# Mutating a minibinder against a Methanoregula response regulator

The target is a response regulator receiver protein from Methanoregula, or possibly one domain of it. Its site combines a largely hydrophobic helical face with a neighboring proline-containing stretch, bordered by polar and charged side chains.

Target sequence: MDKIAVIDDDPSIVEVFSQTLTFFGYDTCTFTDPAVALASLPCEDPAPSLILLDLMMSPITGLQFLEEQKKSTSINGIPVIIVSAWDLPPEDRQRFGGVIADVIRKPVHPRDLAGCIQTALDREKTGSADQQ

The starting binder, a helical protein of 94 residues: SEERAERLRERLNRIIRYGEEISREEAEELLEEIKEVIKSVKDLELLKELARAHIIIAYYYFGKDPSLFKRYLKEIRDLYDEAIDENIEYLENN

The two are predicted to dock like this:
């Protein structure tokens, strides 16, 4: 069973996504504070297979989370799906393209969220043979 | 009672799993029905599944209105907590 990390500073959104993921058969770990997530994810057992990340958080933003993730050898390989009410600027997509697996607008249909997650997970499980 | 709750759970799961579209008015009616039914459910797993479905449906159909969505979330959370407390008391006394 794959574990999905959910990072959003709105507790209501964290609860919704946790409930949605549970419905579709995933485990979750949840964080309303990206600083706590950065400290905790390296120690999660099992390690999460994917991160759902909101961009509009404070004081640490989703982009700042991505910056710190890139620097961390323990979590820099975990794919990220951005789930946000806002578009991701092209410069940020390019800058973080190595970790961003998908960008989804809120609100998102539960089946579509589950589909995007499963697609990203399937790619990781077969990704030892890199494809362009 | 429990049969009604089981049929409601099954309908809700089809909507969520298979992407069956319903109107916002139908969604509102379903949310109200969940709140009515959840008050009398004794099966803890059924109770949890109904509360989960309410949360998911409220987000998808009303999530673009954050204040309305958060109101729906609070309502079901309060009802779920009350129902859990009643079931714990029931089990302790029976």
């Amino acid at each position: 069973m794959d574990k999905i990390a959910v990072i959003d500073d709105d507790p209501s959104i964290v609860e919704v996504f946790s409930q949605t993921l549970t419905f579709f058969g995933y485990d979750t770990c949840t964080f309303t504070d990206p600083a706590v997530a950065l400290a905790s994810l390296p120690c999660e057992d099992p390690a999460p297979s994917l991160i759902l990340l909101d961009l509009m958080m404070s004081p640490i933003t989703g982009l700042q989370f991505l910056e710190e993730q890139k620097k961390s050898t323990s979590i820099n390989g975990i794919p990220v799906i951005i789930v946000s009410a806002w578009d991701l600027p092209p410069e940020d997509r390019q800058r973080f393209g190595g970790v961003i697996a998908d960008v989804i607008r809120k609100p998102v249909h539960p089946r579509d969220l589950a589909g995007c997650i499963q697609t990203a997970l399937d790619r990781e499980k077969t990704g030892s043979a890199d494809q362009q | 009672s429990e049969e009604r709750a089981e049929r409601l759970r099954e309908r809700l799961n089809r909507i969520i799993r298979y992407g069956e579209e319903i109107s916002r008015e139908e969604a509102e009616e379903l949310l109200e029905e969940i709140k009515e039914v959840i008050k009398s459910v004794k099966d803890l797993e059924l109770l949890k599944e109904l509360a989960r479905a309410h949360i998911i449906i409220a987000y998808y159909y009303f999530g673009k209105d954050p204040s309305l969505f958060k109101r729906y979330l609070k309502e079901i959370r309060d009802l779920y907590d009350e129902a859990i407390d009643e079931n714990i008391e029931y089990l302790e006394n029976n």

All structures and binding effects described here are computed, and none is measured. Each variant is made from the current lead, the best design so far, and compared with it. Target residues are marked as such, and all others belong to the binder.

## I16->Q and F69->Y

I16 rests against target F23, F24 and P110, and F69 against target V16. What happens when both become more polar?

The variant scores far below the starting design and has no reliable predicted pose. Burying polar groups against nonpolar surfaces is probably costly, though either mutation could be responsible.

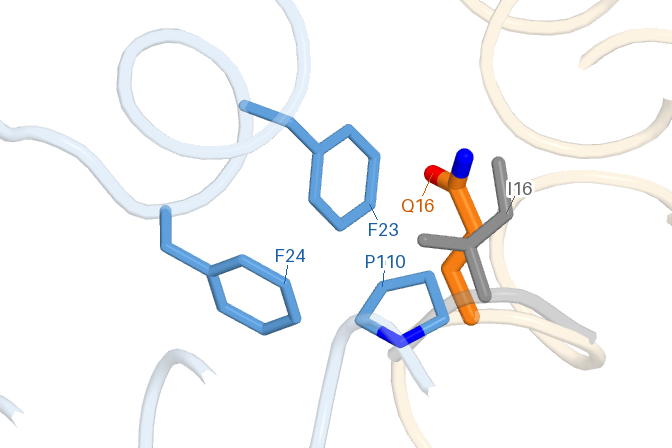
I16->Q overlaid on the earlier pose near target F23, F24 and P110, with the old side chain gray, the new one orange and target residues blue. Only one of the repeated predictions is pictured each time, with dashes for its possible hydrogen bonds; some don't hold up in repeat predictions, and the text doesn't count them.

## Y59->M and K64->A

Y59 contacts target I13, V16, F17 and P107, and K64 touches the same proline. How do methionine and alanine compare?

They are far inferior by the score, and the binder's placement becomes uncertain. Methionine may cover this hydrophobic patch less well than a ring, while alanine has little reach.

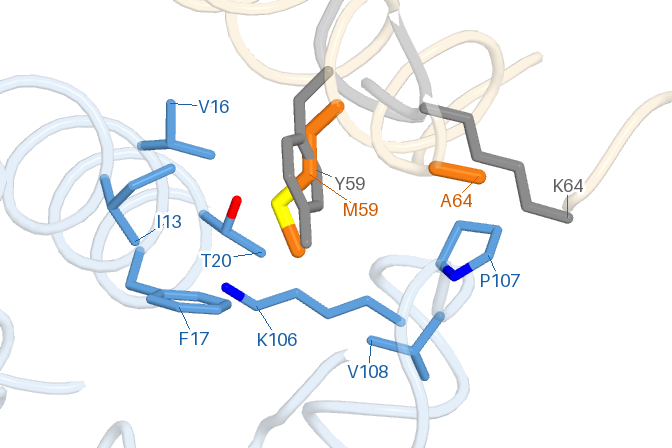
Y59->M and K64->A beside target I13, V16, F17 and P107.

## G19->Y, L73->N and R77->H

Loop residue G19 grazes target H109 and R111. On helix 4, L73 touches target S12 and R77 forms a salt bridge with target E15. What follows from changing all three?

The result falls far below the current lead, with no dependable pose. Tyrosine might strain the loop, or asparagine might weaken the helix.

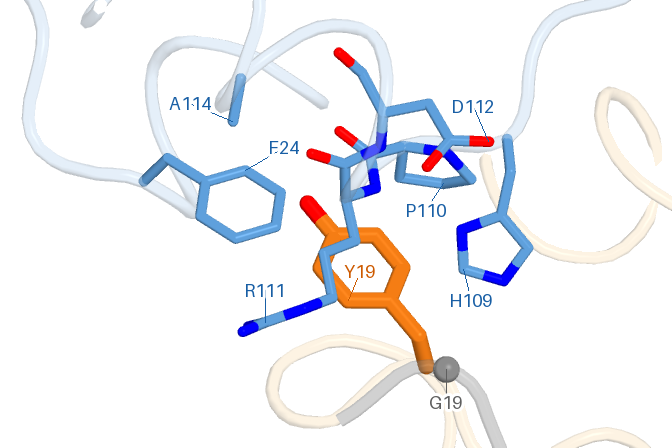
G19->Y overlaid on the earlier pose near target H109, P110 and R111.

## N13->K, G63->A and L73->Y

N13 lies against target F23 and L73 against target S12, while G63 has no steady contact. What do larger side chains do here?

The score is about level, so the starting design stays. Y73 keeps target S12 and adds packing and a hydrogen bond with target E15. However, K13 only brushes target F23, and I55 and I56 lose target Q19, so gains and losses may cancel.

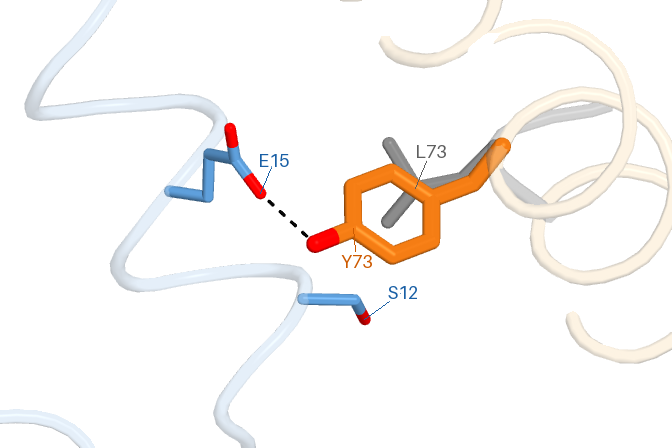
L73->Y beside target S12 and E15.

## Y18->M and I56->A

Y18 skims target R111, whereas I56 on helix 3 sits among target Q19, T20, F23 and P110. How does this pair of mutations fare?

It scores far below the current lead, and no pose is trustworthy. Alanine plausibly leaves a cavity in the middle of the interface, although Y18->M may contribute.

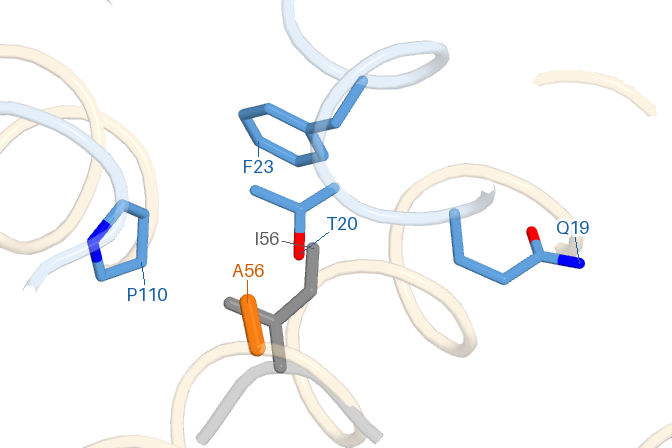
I56->A among target Q19, T20, F23 and P110.

## G19->N and Y59->L

G19 hardly meets target H109 and R111, while Y59 covers target I13, V16, F17 and P107. What comes of asparagine and leucine?

By the score, the variant is far inferior, and its docking is unresolved. Hydrophobicity without a ring may be insufficient at 59, or the loop may need glycine's flexibility.

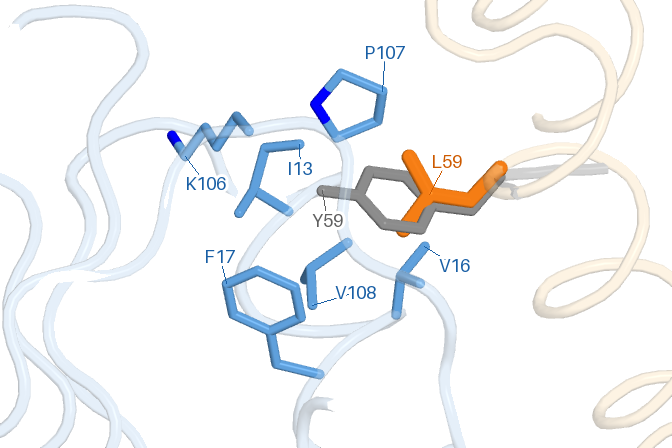
Y59->L beside target I13, V16, F17 and P107.

## R17->W and G19->H

R17 on helix 1 leans on target F23, and G19 lightly touches target H109 and R111. What if both positions carry rings?

This variant lands far below the current lead. Without a credible pose, contacts cannot explain why, though crowding near the end of the helix is possible.

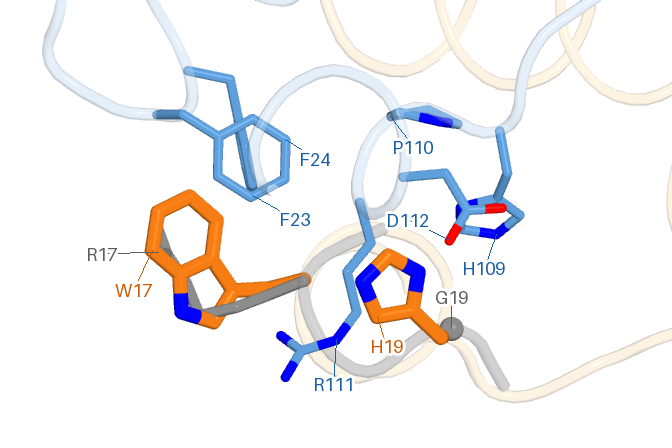
R17->W and G19->H overlaid on the earlier pose near target F23, F24, H109 and R111.

## N13->E and L50->I

N13 touches target F23, and L50 on helix 3 has no steady target partner. What is the effect of an acid and a leucine isomer?

The score is essentially unchanged, and neither mutation is kept. E13 only grazes target F23 and I50 stays off the interface, suggesting some tolerance at both positions.

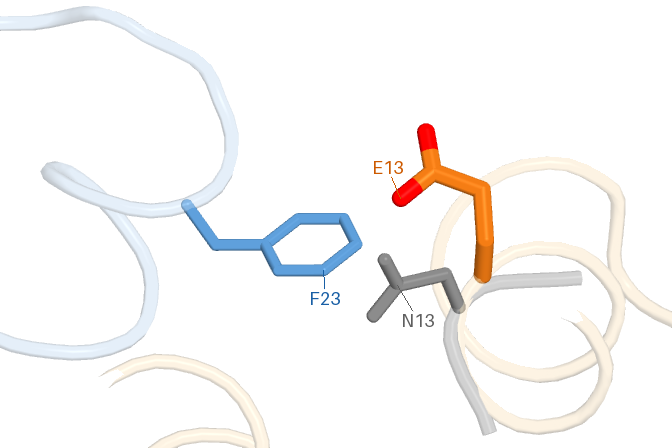
N13->E beside target F23.

## I56->V, Y59->W and F69->L

I56 meets target Q19, T20, F23 and P110. Y59 covers the patch around target V16, which F69 also touches. What does resizing all three do?

The variant is far inferior by the score and cannot be placed reliably. All three remain hydrophobic, so shape probably matters as well as oiliness.

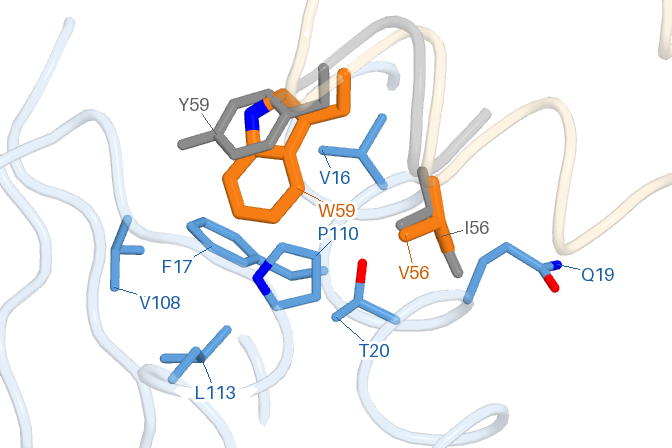
Y59->W and I56->V near target V16, F17, T20 and P110.

## N13->E, K35->R and K70->Y

N13 contacts target F23, and K35 on helix 2 has no steady contact. K70 touches target S12 and forms a salt bridge with target D10. Where does this combination land?

It scores below the current lead. Y70 keeps target S12 but swaps the salt bridge for a hydrogen bond, E13 still meets target F23, and I56 loses target Q19. Since an earlier variant tolerates N13->E, the lost charge pair is a plausible cause.

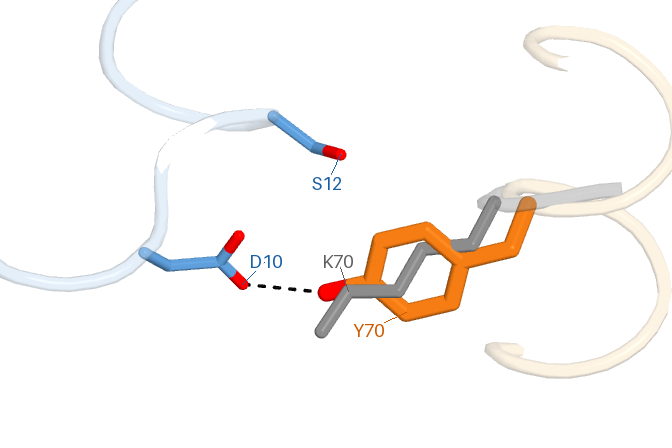
K70->Y beside target D10 and S12.

## N13->R, I55->L and I56->L

N13 touches target F23, I55 touches target V16 and Q19, and I56 meets target Q19, T20, F23 and P110. How do an arginine and two leucines perform?

The variant is superior by the score and becomes the current lead, carrying all three mutations forward. R13 stays on target F23, L55 adds target E15, and L56 contacts target V16, T20 and P110. Elsewhere, R52, Y60 and F69 each shed some packing. Leucine branches farther from the backbone and favors helices more than isoleucine, which may improve the fit, but no mutation is tested alone.

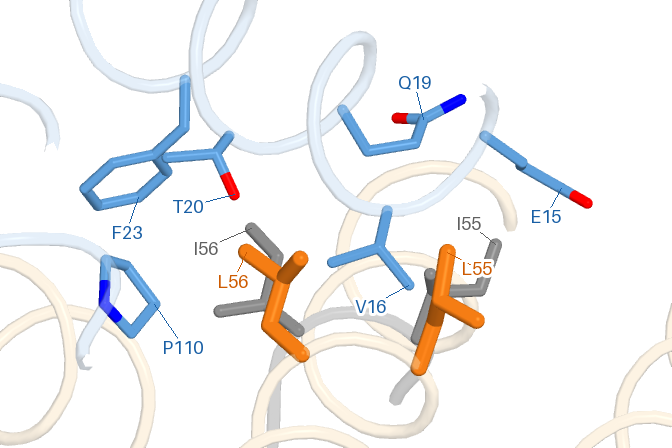
I56->L and I55->L near target E15, V16, Q19, T20, F23 and P110.

## L55->I, L56->I and Y80->G

L55 contacts target E15, V16 and Q19, and L56 contacts target V16, T20 and P110. Y80 has no steady contact. What happens when the isoleucines return alongside a glycine in helix 4?

The design scores below the current lead. I55 loses target E15 and I56 trades target V16 for target F23, while R52, Y60 and F69 regain their packing. This fits a preference for leucine, although glycine could also destabilize its helix.

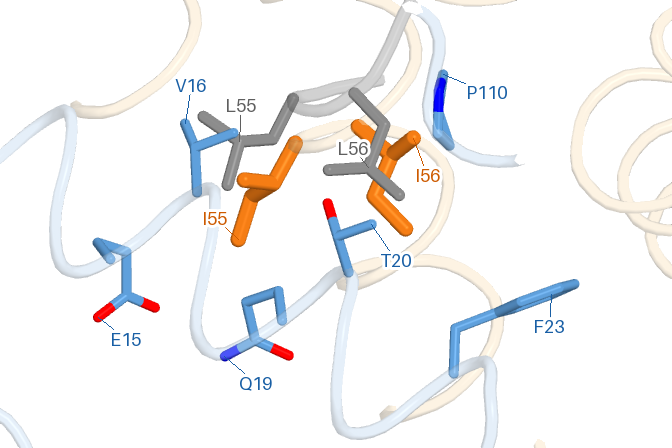
L56->I and L55->I near target E15, V16, T20 and F23.

## G19->D and R52->T

G19 skims target H109 and R111. R52 hydrogen-bonds to target Q19 and lies against it and target F23. How do aspartate and threonine compare?

The pair is inferior by the score. T52 holds target Q19 but misses target F23, D19 has no steady contact, and R17 loses its hydrogen bond to the backbone of target F23. Y18 gains contacts with target H109, R111 and D112, apparently too little to compensate.

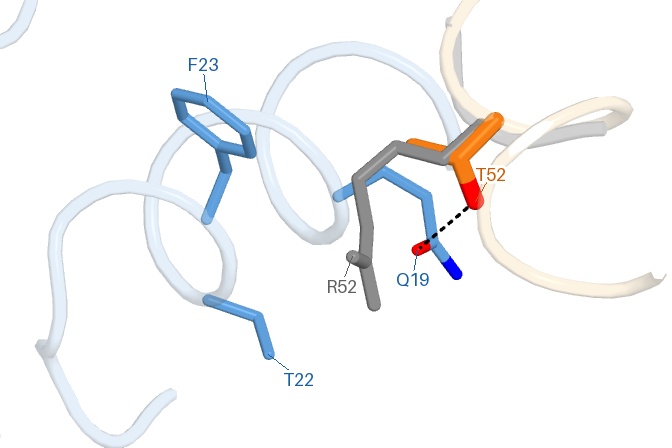
R52->T beside target Q19, T22 and F23.

## R17->E and L55->I

R17 rests on target F23 and hydrogen-bonds to that residue's backbone, while its own backbone bonds to target R111. L55 touches target E15, V16 and Q19. What does a charge reversal do together with isoleucine?

The score drops far below that of the current lead. E17 retains only packing on target F23, and I55 only target V16, although F69 regains target V16 and K70 pairs with target D10. Glutamate's side chain cannot donate hydrogen bonds as arginine's does, which may compound the thinner packing at 55.

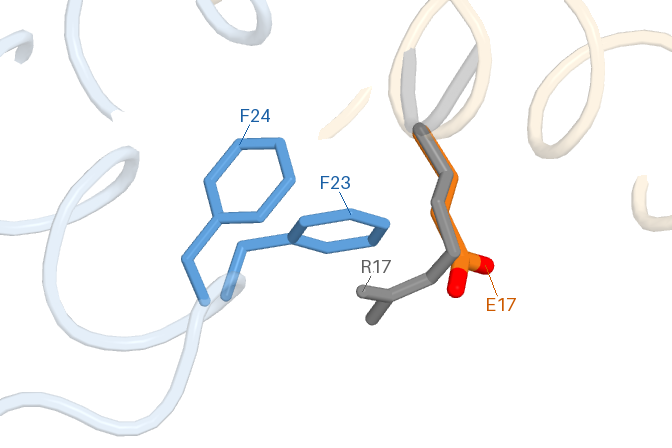
R17->E beside target F23 and F24.

## L73->F and R77->H

L73 touches target S12, and R77 forms a salt bridge with target E15. What comes of placing two rings on helix 4?

The variant scores above the current lead and replaces it, so both mutations carry forward. F73 spans target S12 and E15, and H77 hydrogen-bonds to target E15. Broader packing may complement the shorter polar contact. R77->H also appears in the much poorer variant with G19->Y and L73->N, suggesting that its companions matter.

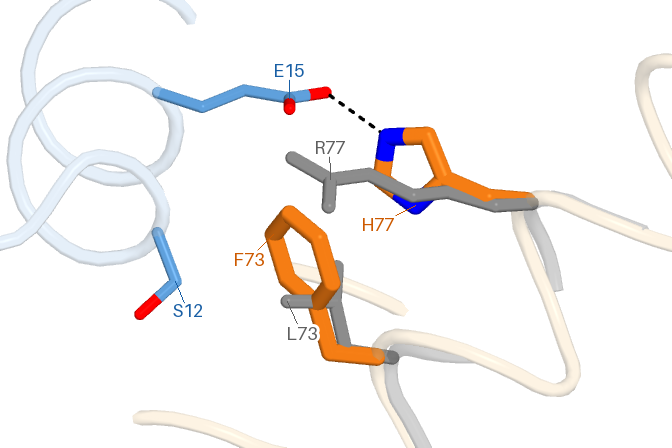
L73->F and R77->H beside target S12 and E15.

## Y18->Q, L56->Q and Y59->I

Y18 grazes target R111, L56 meets target T20 and P110, and Y59 covers target I13, V16, F17 and P107. How do two amides and an isoleucine fare?

They are far inferior by the score, leaving no convincing pose. A buried polar group at 56 and a missing ring at 59 could each disrupt the hydrophobic center.

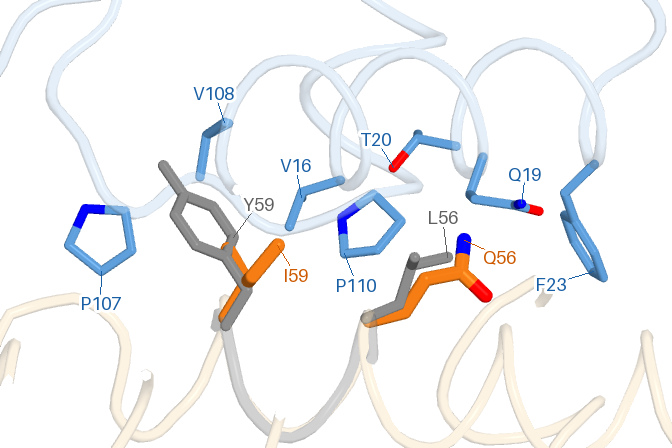
Y59->I and L56->Q overlaid on the earlier pose near target V16, T20, P107 and P110.

## R13->Y, L55->E and Y60->V

R13 touches target F23, L55 meets target E15, V16 and Q19, and Y60 lines target P107, V108 and H109. What follows from replacing them?

The variant sits far below the current lead, with its binding position unsettled. Glutamate may be repelled by target E15, and valine may be too short to reach the target loop.

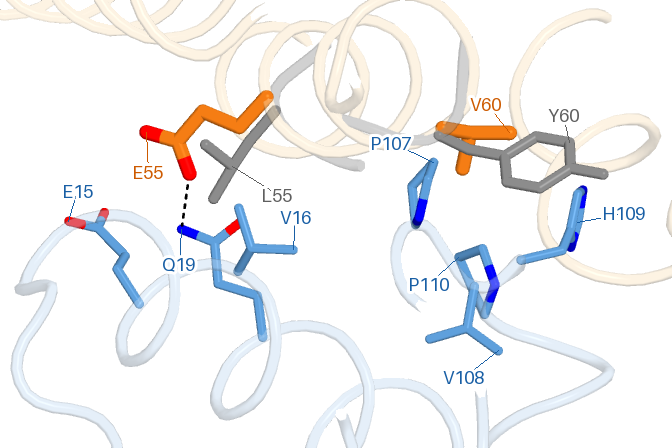
L55->E and Y60->V near target E15, V16, Q19, V108 and H109.

## R52->K, L56->I and I57->V

R52 hydrogen-bonds to target Q19 and touches target F23. L56 contacts target T20 and P110, and I57 has no steady contact. What do three conservative mutations add up to?

By the score, the result is far inferior. K52 still touches target Q19 and F23, but its hydrogen bond moves to target T22. I56 keeps the same partners, and I16 and Y60 gain packing. These modest shifts do not explain so large a drop.

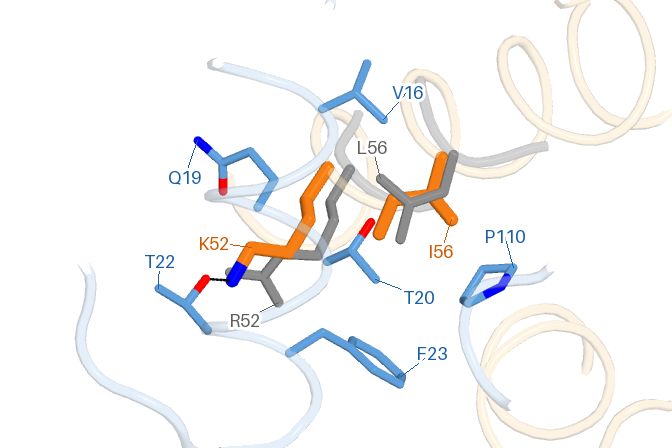
L56->I and R52->K near target Q19, T20, T22, F23 and P110.

## Y18->E, L56->I and G63->E

Y18 brushes target R111, L56 meets target T20 and P110, and loop residue G63 has no steady partner. How does isoleucine fare alongside two acids?

The variant scores below the current lead. E18 still only grazes target R111, while I56 adds target F23 and E63 reaches target P107. Despite these and other gains, L55 loses target V16 and Q19, and I15 loses its backbone hydrogen bond to target H109, perhaps reflecting a less favorable seating.

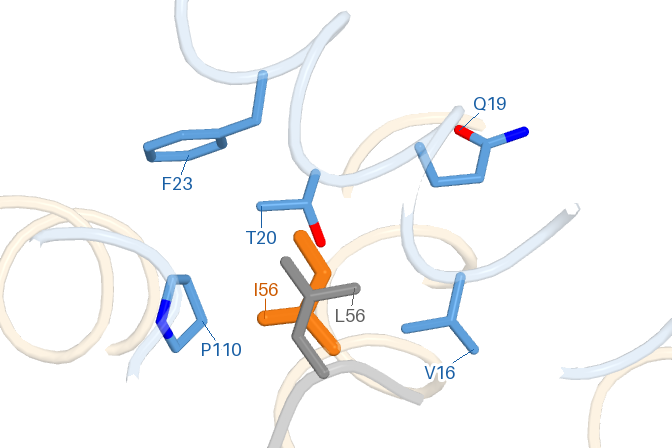
L56->I among target V16, Q19, T20, F23 and P110.

## The final design and what the target favors

The best design overall carries N13->R, I55->L, I56->L, L73->F and R77->H. It scores above the starting design, and its interface is predicted with confidence.

Final sequence: SEERAERLRERLRRIIRYGEEISREEAEELLEEIKEVIKSVKDLELLKELARAHLLIAYYYFGKDPSLFKRYFKEIHDLYDEAIDENIEYLENN

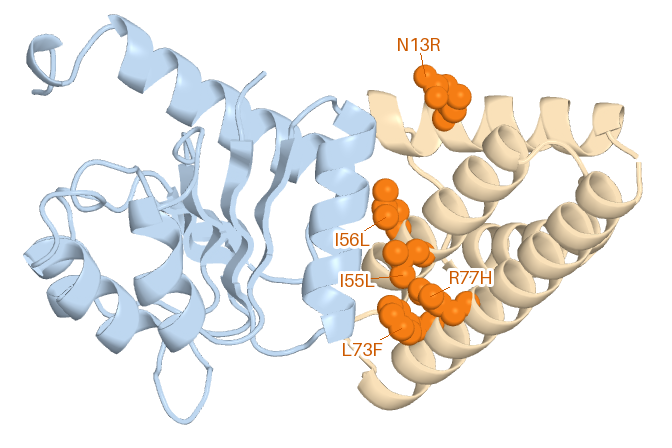
The final complex, with the target pale blue, the binder pale orange and side chains that differ from the start as orange spheres.

The predictions favor a closely fitted hydrophobic center on helix 3. Leucine at 55 covers target E15, V16 and Q19, and leucine at 56 covers target T20 and P110. Tyrosine at 59 fills the patch of target I13, V16, F17 and P107, while tyrosine at 60 follows the target loop. F69 and K64 flank this center, on target V16 and P107 respectively.

At the rim, the predictions favor side chains that both pack and donate hydrogen bonds: R17 toward the backbone of target F23, and R52 toward target Q19. Near target S12 and E15, they favor an aromatic ring at 73 paired with histidine at 77. Position 13 appears more permissive.

The predictions disfavor variants that shrink the central side chains or make them polar, replace Y59, return isoleucine to 55 or 56, put an acid at 17 or 55, or replace G19. Because every variant combines mutations, these preferences are inferences from the overall pattern.